Side-chain edits in a minibinder against the chemotaxis protein CheZ

The starting design was a 65-residue minibinder whose two helices lay against a largely hydrophobic, helical surface of CheZ from Phenylobacterium sp.

Target sequence: MERVRISPAKALDLLAGEIAMACHASQHLDDTLGKMLELIAPEERLKVMQDLHAIDLLNQHLTALANFARDLGLQASEEAAVDLTSALSHITLGDVVKRIEGAATGVGFGAVDEDGDLDLF

Starting design: MSKETREAIKSIIEELSNIKRLVDELREAYEEIEEESDDMEAFFDFLDAADEEISKEIEILRRLL

Here is the predicted structure of the unmutated complex.
Amino acid sequence: MERVRISPAKALDLLAGEIAMACHASQHLDDTLGKMLELIAPEERLKVMQDLHAIDLLNQHLTALANFARDLGLQASEEAAVDLTSALSHITLGDVVKRIEGAATGVGFGAVDEDGDLDLF
Amino acid sequence: MSKETREAIKSIIEELSNIKRLVDELREAYEEIEEESDDMEAFFDFLDAADEEISKEIEILRRLL
């Protein structure tokens, strides 16, 4: 009962969701790191601000890629499903694997559409 | 740097690293499909772009630790 077959369209949608969640967490970190700048010696602040700016730009790029992937997945064929069971056995992170397995078994509305991690508050 | 901030950075690095592993696994699983369509080409181009951007972000996050 652990067969995982996913079309490229579904894989793109799932990957877009994973990227979006990581970017959201990284953007939330921005507020925390900004407060840290007040505690850093003035001579180090420029370096940290440059790194934070680079992270912000990378998050913008990743968000655009995720949106592009989601749009591409809506257009892609769903007939070329591939069994990822063996491939997933090499990934040690259960949360990612669980979301992929949920999508592959047709329970995607819980794992893909609206995982609550980005739900608002 | 506070411990909470350091732990948050480590958590984000771990999540990004797992996405990189997923990208690698997807690439390997789908490259056996010999379907030469624009959709498959775009799929692999996306995987490559995501891998590159994610690696850059991990590198910067590690410098902040």

The binder's first helix ran from target Leu29, past Ala22 and Leu15, to Pro8 and Val82. The second returned from target Pro8, over Leu65 and Leu62, to Asp51. All structures and outcomes here are model predictions, and none was tested by experiment. Each variant was built on and compared with the baseline, the best design up to that point.

The variant with E14R and V23F was less likely to bind, by the model. Binder Glu14 had rested on target Leu93, and binder Val23 on target Leu15. The variant could not be placed with confidence. A phenyl ring may have been too bulky for the valine's space, although the accompanying charge reversal could also have mattered.

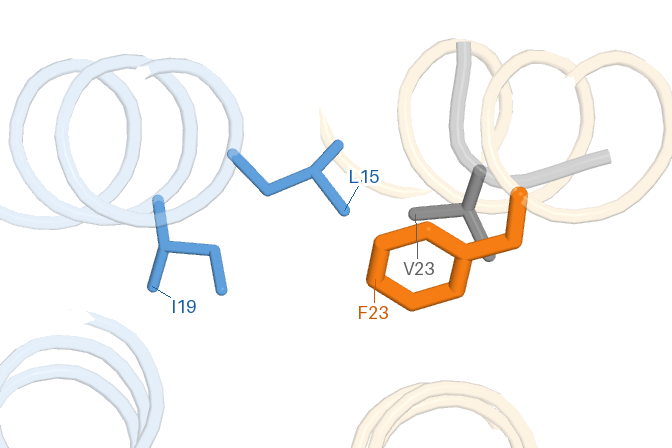
V23F beside target Leu15 and Ile19, with the old side chain in gray, the new one in orange and target residues in blue. Each close-up shows one of several predicted models, with close polar atoms joined by dashes; a bond that most other predictions lack is treated as absent in the text.

L61A with L64A was inferior by the score. Binder Leu61 had packed against target Ile55, while binder Leu64 had grazed a patch including target Leu33, Val48 and Leu52. No reliable pose emerged. Trimming both to methyl groups probably removed hydrophobic cover from this end of the interface.

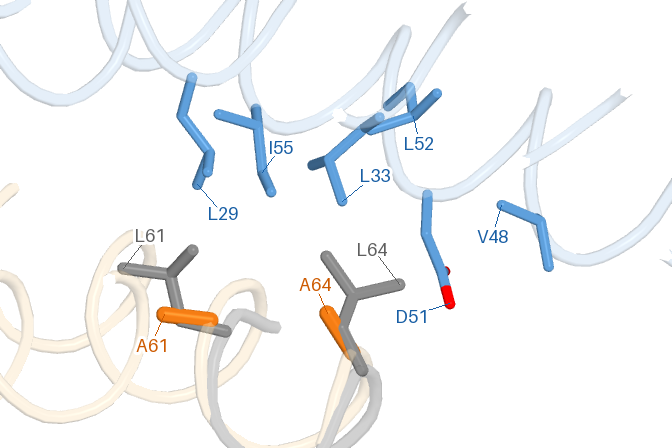
L61A and L64A, laid onto the earlier design's pose, near target Leu33, Val48, Leu52 and Ile55.

N18D and D39Y made the design far more likely to bind, by the model, and both were carried forward. Binder Asp39 had only brushed target Ala76, whereas tyrosine packed against target Pro8, Leu72, Ala76 and Glu79 and hydrogen-bonded to the Ala9 backbone. Binder position 18 traded packing on target Leu93 for a faint touch on Val96. Elsewhere, binder Phe46 gained target Phe68, and binder Leu22 lost target Ile91. Replacing a short, charged side chain with a ring on a mostly nonpolar patch plausibly helped, but neither edit was tried alone.

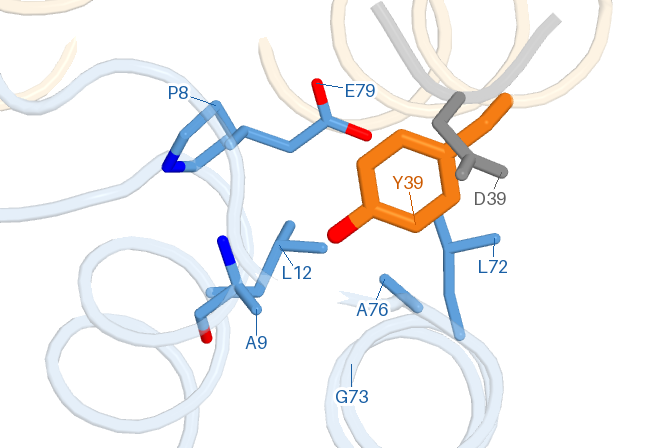
D39Y among target Pro8, Ala9, Leu72, Ala76 and Glu79.

Combining F43M with E53R gave a variant far inferior by the score, with no dependable pose. Binder Phe43 had covered target Pro8, Ala11 and Leu12, and binder Glu53 had lain along target His61, Leu62 and Leu65. Flexible methionine may have been a poor substitute for a flat ring, and arginine changed both length and charge.

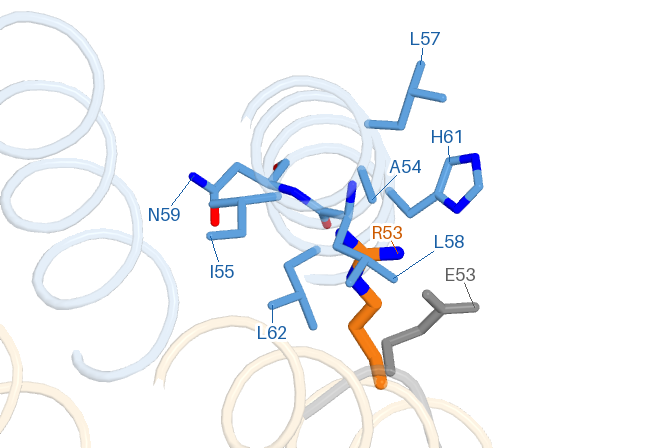
E53R, laid onto the earlier design's pose, near target Leu58, His61 and Leu62.

With D18W and M40I, the model judged binding much less likely and found no convincing placement. Binder Asp18 had scarcely reached target Val96, and binder Met40 had packed on target Pro8. Tryptophan may have crowded the neighboring target loop, while isoleucine, branched near the backbone, lacks methionine's reach.

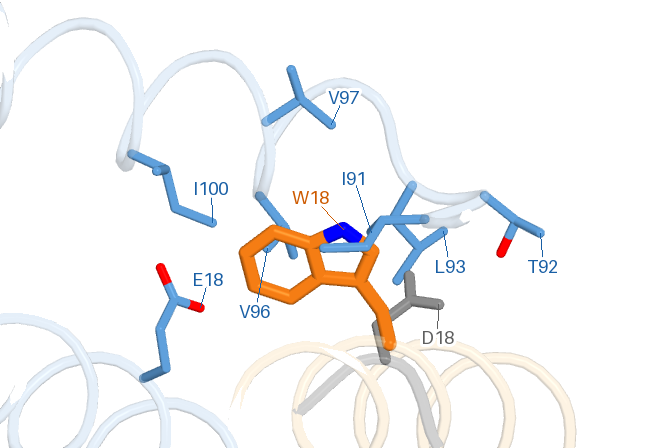
D18W, laid onto the earlier design's pose, near target Thr92, Leu93 and Val96.

L16V with Y30I was also much inferior by the score. Binder Leu16 had contacted target Ala22. Binder Tyr30 had hydrogen-bonded to the backbone of target Ile6 and Ser7 while packing on Ser7, Pro8 and Val82. The variant's pose was uncertain, but isoleucine has no hydroxyl for such bonds, and valine is shorter than leucine.

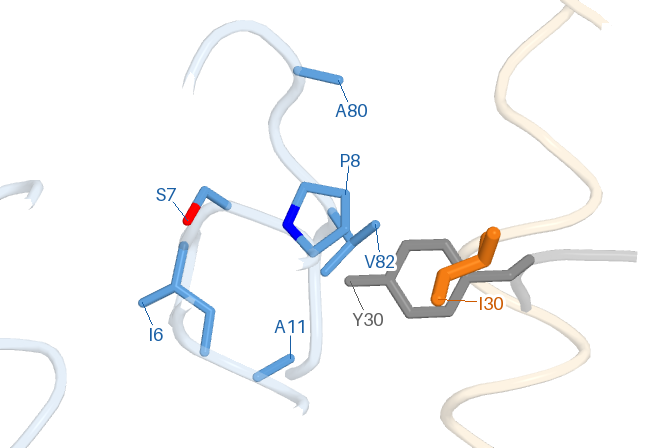
Y30I beside target Ile6, Ser7, Pro8 and Val82.

The pair Y30K and F46W was far less likely to bind, by the model, and again lacked a trustworthy pose. Binder Phe46 had sat in a hydrophobic pocket of target Leu12, Leu15, Ile19, Leu65, Phe68 and Ala69, which tryptophan may have overfilled. Lysine can donate hydrogen bonds but offers none of the ring packing of binder Tyr30.

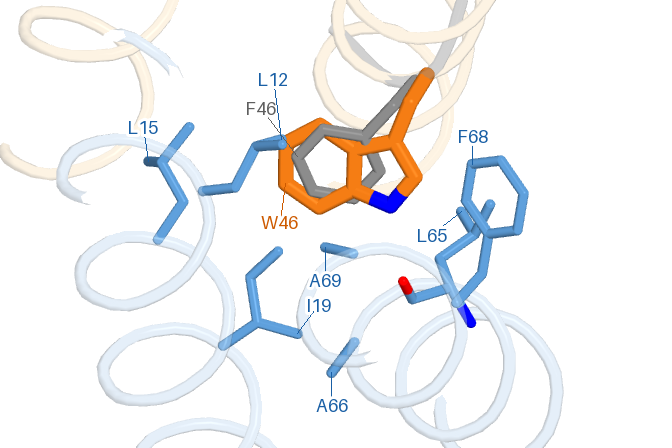
F46W, laid onto the earlier design's pose, among target Leu12, Leu15, Leu65 and Phe68.

By the score, D18E with Y39K was inferior to the baseline. The longer acid at binder position 18 packed on target Thr92 and Leu93 and hydrogen-bonded to both. Binder Lys39, however, touched only target Gln75 and Ala76, giving up the tyrosine's contacts with Pro8, Ala9, Leu72 and Glu79. Binder Leu26 and Phe46 also lost some packing. These losses may have outweighed the new polar bonds, including a salt bridge from binder Glu15 to target Arg99.

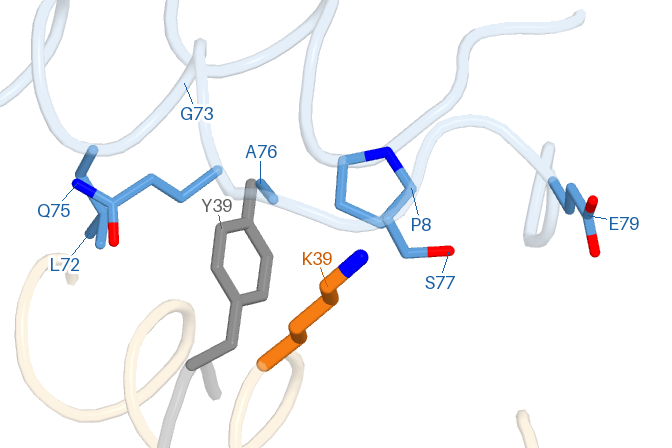
Y39K near target Pro8, Leu72, Gln75 and Ala76.

M40L and L64F together lowered the modelled likelihood of binding. Binder Leu40 kept the contact with target Pro8, and binder Phe64 extended from target Asp51 onto Leu33, Val48, Leu52 and Ile55. The contacts did not explain the decline, and broader packing was no guarantee of improvement.

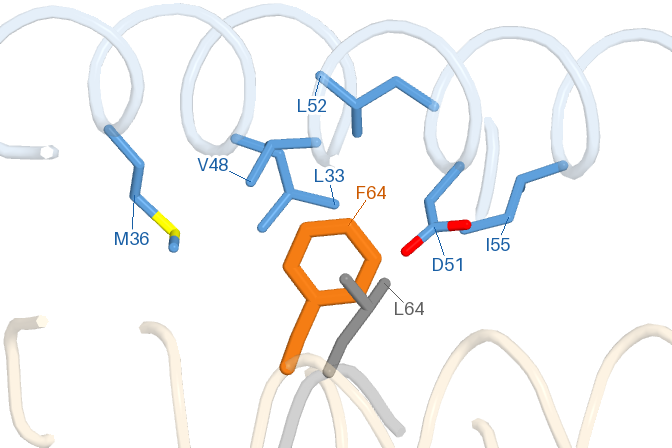
L64F among target Leu33, Val48, Asp51, Leu52 and Ile55.

The variant carrying L22M and Y30T was far inferior by the score. Binder Met22 kept target Leu15 but exchanged Ile100 for Glu18. Binder Thr30 made no stable contact, and binder Leu26 and Met40 lost target Leu15 and Pro8, respectively. Threonine has a hydroxyl, but it was probably too short to reach the backbone that tyrosine had engaged.

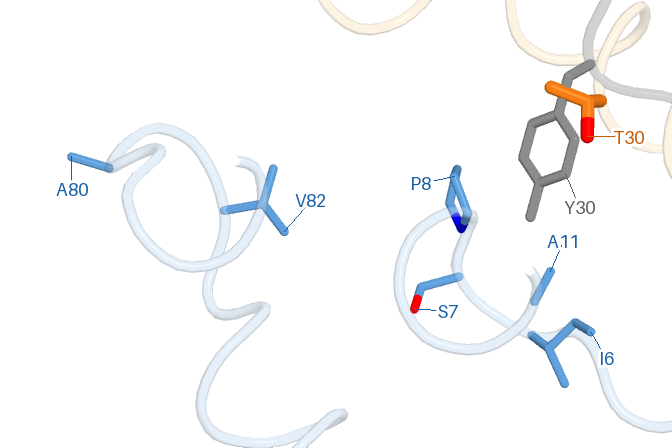
Y30T near target Ile6, Ser7, Pro8 and Val82.

After I54F and R63E, binding was less likely, by the model. Binder position 54 shifted from target Leu62 to Ile19 and Leu65, and binder Phe46 lost target Ile19, suggesting that the rings competed for space. Binder Arg63 had formed a salt bridge with target Asp51. Glutamate, which shares the aspartate's charge, held no lasting contact.

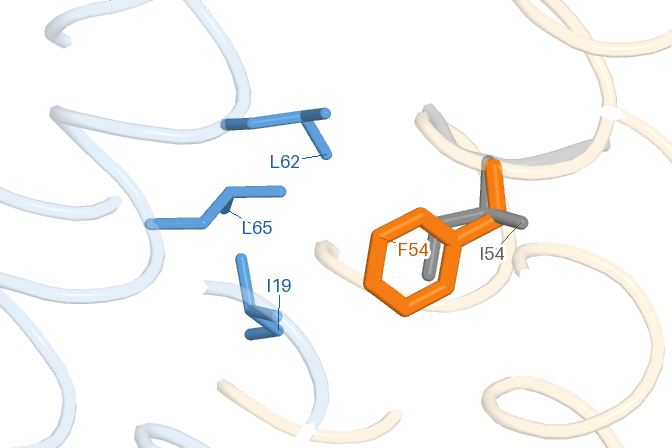
I54F near target Ile19, Leu62 and Leu65, with the old binder laid onto the new pose.

L26H with A50L proved greatly inferior by the score and could not be positioned reliably. Binder Leu26 had packed on target Ala11 and Leu15, a nonpolar setting likely to disfavor histidine. Binder Ala50 had only skimmed target Ile19, Leu62 and Leu65, but that gap may have been too small for leucine.

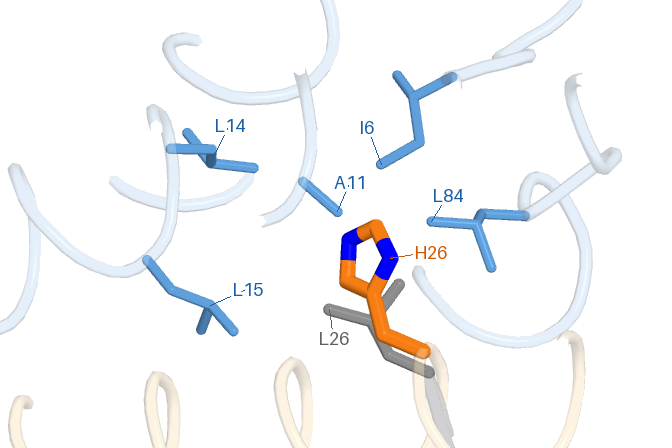
L26H, laid onto the earlier design's pose, near target Ala11, Leu15 and Leu84.

Y30E and E57S left the design far less likely to bind, by the model, with its placement unresolved. Glutamate at binder position 30 lacked a ring and, when charged, cannot donate a hydrogen bond to a backbone carbonyl. Binder Glu57 had hydrogen-bonded to target Ser26 and packed on Leu58, a span that serine probably could not cover.

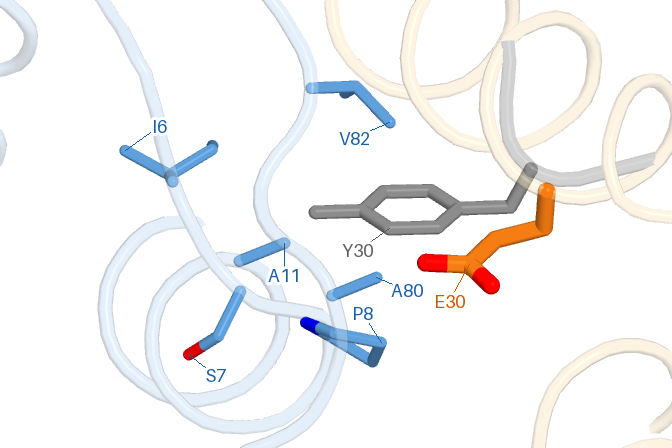
Y30E, laid onto the earlier design's pose, beside target Ile6, Ser7 and Val82.

The combination of F43L and L61A was much inferior by the score, and no credible pose was obtained. Binder Leu61 had only lightly touched target Leu29 and Ile55 in this baseline, whereas binder Phe43 had packed on target Pro8, Ala11 and Leu12. Leucine, like methionine earlier, may have failed to replace the ring's broad face, although shortening position 61 could have contributed.

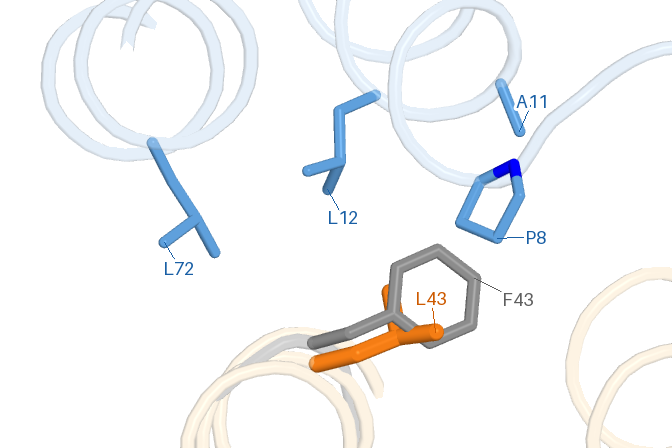
F43L, laid onto the earlier design's pose, near target Pro8, Ala11 and Leu12.

Introducing Y39M and E53K sharply reduced the modelled likelihood of binding and left the pose in doubt. Methionine removed the ring and hydroxyl of binder Tyr39, which had lain between target Pro8 and Leu72. Lysine, like arginine before it, put a positive charge at binder position 53, which may not suit the surroundings of target His61.

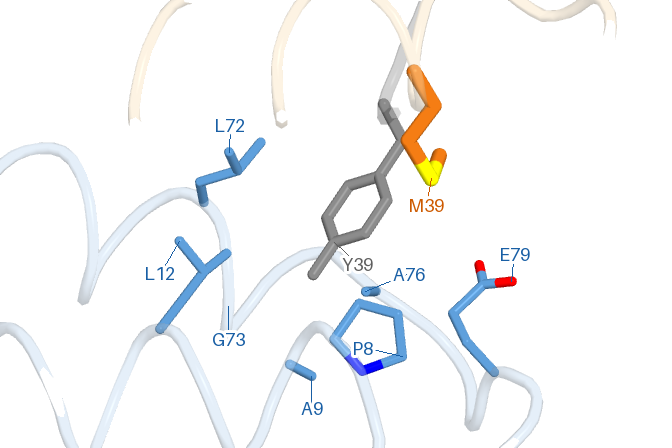
Y39M, laid onto the earlier design's pose, among target Pro8, Ala9, Leu72 and Ala76.

E15R with E35D was far superior by the score, and both edits entered the baseline. Binder Glu15 had packed on target Ala22 close to the like-charged target Glu18. Arginine kept Ala22, reached target Leu93 and removed that acidic pairing, although it lay near the positive target Arg99. Binder position 35, in the loop, had no persistent target contact before or after. Relieved repulsion and added packing could account for the gain, but an indirect effect of the loop edit was not excluded.

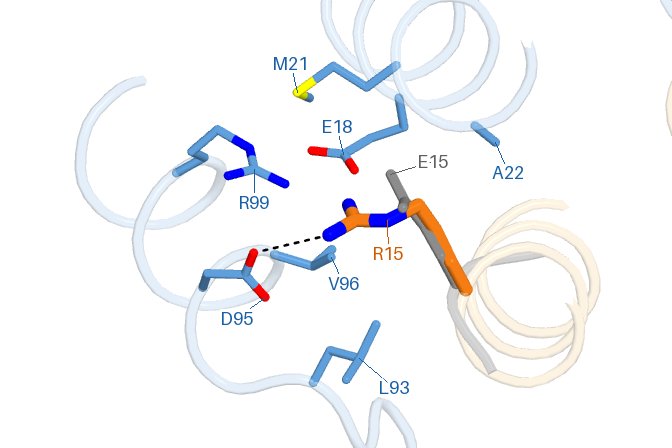
E15R among target Glu18, Ala22, Leu93 and Arg99.

The variant with A29D and E57L was much less likely to bind, by the model. Binder Asp29 still touched target Val82, now setting a charge against a hydrophobic side chain. Binder Leu57 packed on target Ile55 and Leu58 but lost the hydrogen bond to Ser26. As with serine at this position, losing the glutamate's polar reach may have been costly.

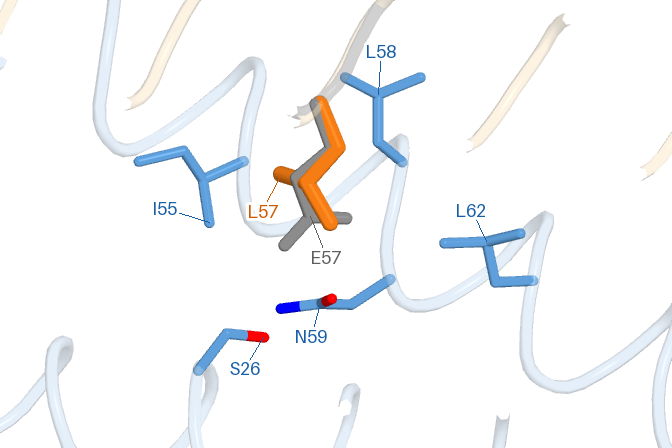
E57L near target Ser26, Ile55 and Leu58.

V23L and L61Y gave a design far inferior by the score. Binder Leu23 no longer held target Leu15, and binder Tyr61 reached only target Ile55, as leucine had. Binder Ile12, Leu16 and Leu26 lost target Ser26, Ala22 and Ala11, respectively, suggesting that the added bulk disturbed the seating of the first helix.

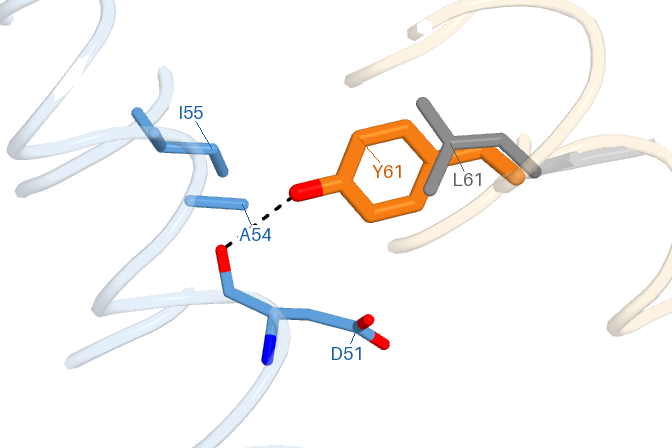
L61Y near target Asp51, Ala54 and Ile55, with the old binder laid onto the new pose.

With R15L and L16Y, binding became far less likely, by the model. Binder Leu15 retained target Ala22 and Leu93, and binder Tyr16 added packing on target Leu62 and a hydrogen bond to Asn59. Farther along, binder Leu22 lost target Ile100, binder Phe46 lost target Ile19, and binder Tyr30 lost its bond to target Ser7. The larger ring may have shifted the binder, or the arginine's charge may have been useful.

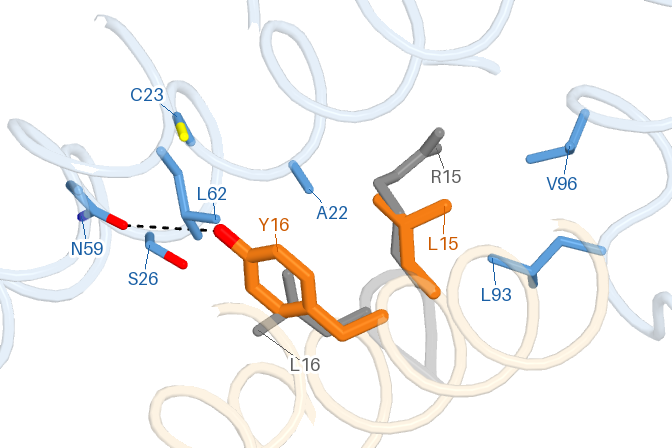
R15L and L16Y near target Ala22, Asn59, Leu62 and Leu93.

The best design overall carried E15R, N18D, E35D and D39Y. It was far superior to the starting design by the score, and its interface was predicted with confidence. In this model, binder Asp18 hydrogen-bonded to target Thr92 and the backbone of Thr92 and Leu93, while binder Tyr39 packed on target Leu72 and Ala76.

Final design: MSKETREAIKSIIERLSDIKRLVDELREAYEEIEDESDYMEAFFDFLDAADEEISKEIEILRRLL

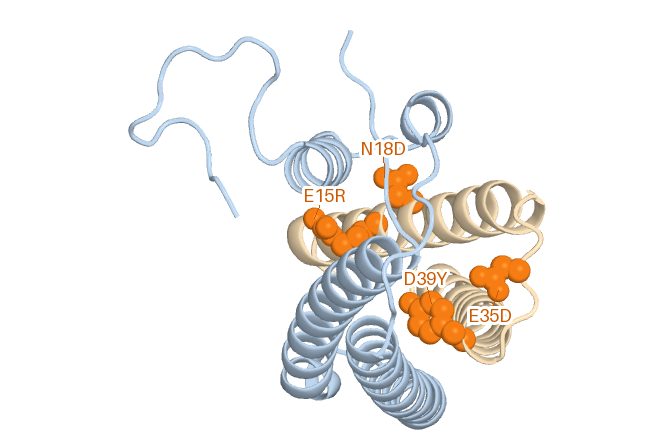
The final complex, with the target in pale blue, the binder in pale orange and side chains that differ from the start as orange spheres.

Because all edits came in pairs, preferences at single positions remain inferences. The predictions favored aromatic side chains around the target's N-terminal end: binder Tyr30 at the Ile6 and Ser7 backbone, Tyr39 against target Leu72 and Ala76, Phe43 over target Pro8 and Leu12, and Phe46 in the pocket by target Leu15 and Leu65. They also favored closely fitting nonpolar residues at binder positions 16, 22, 23, 26, 54 and 61.

Among polar residues, the predictions favored binder Arg15 near target Glu18, Asp18 at the target's Thr92 loop, Glu53 by target His61, Glu57 by target Ser26 and Arg63 opposite target Asp51. They disfavored removing the aromatic rings, reversing the charges at binder positions 53 and 63, placing polar groups at 26 or 29, and enlarging side chains that already fitted, even where doing so added contacts.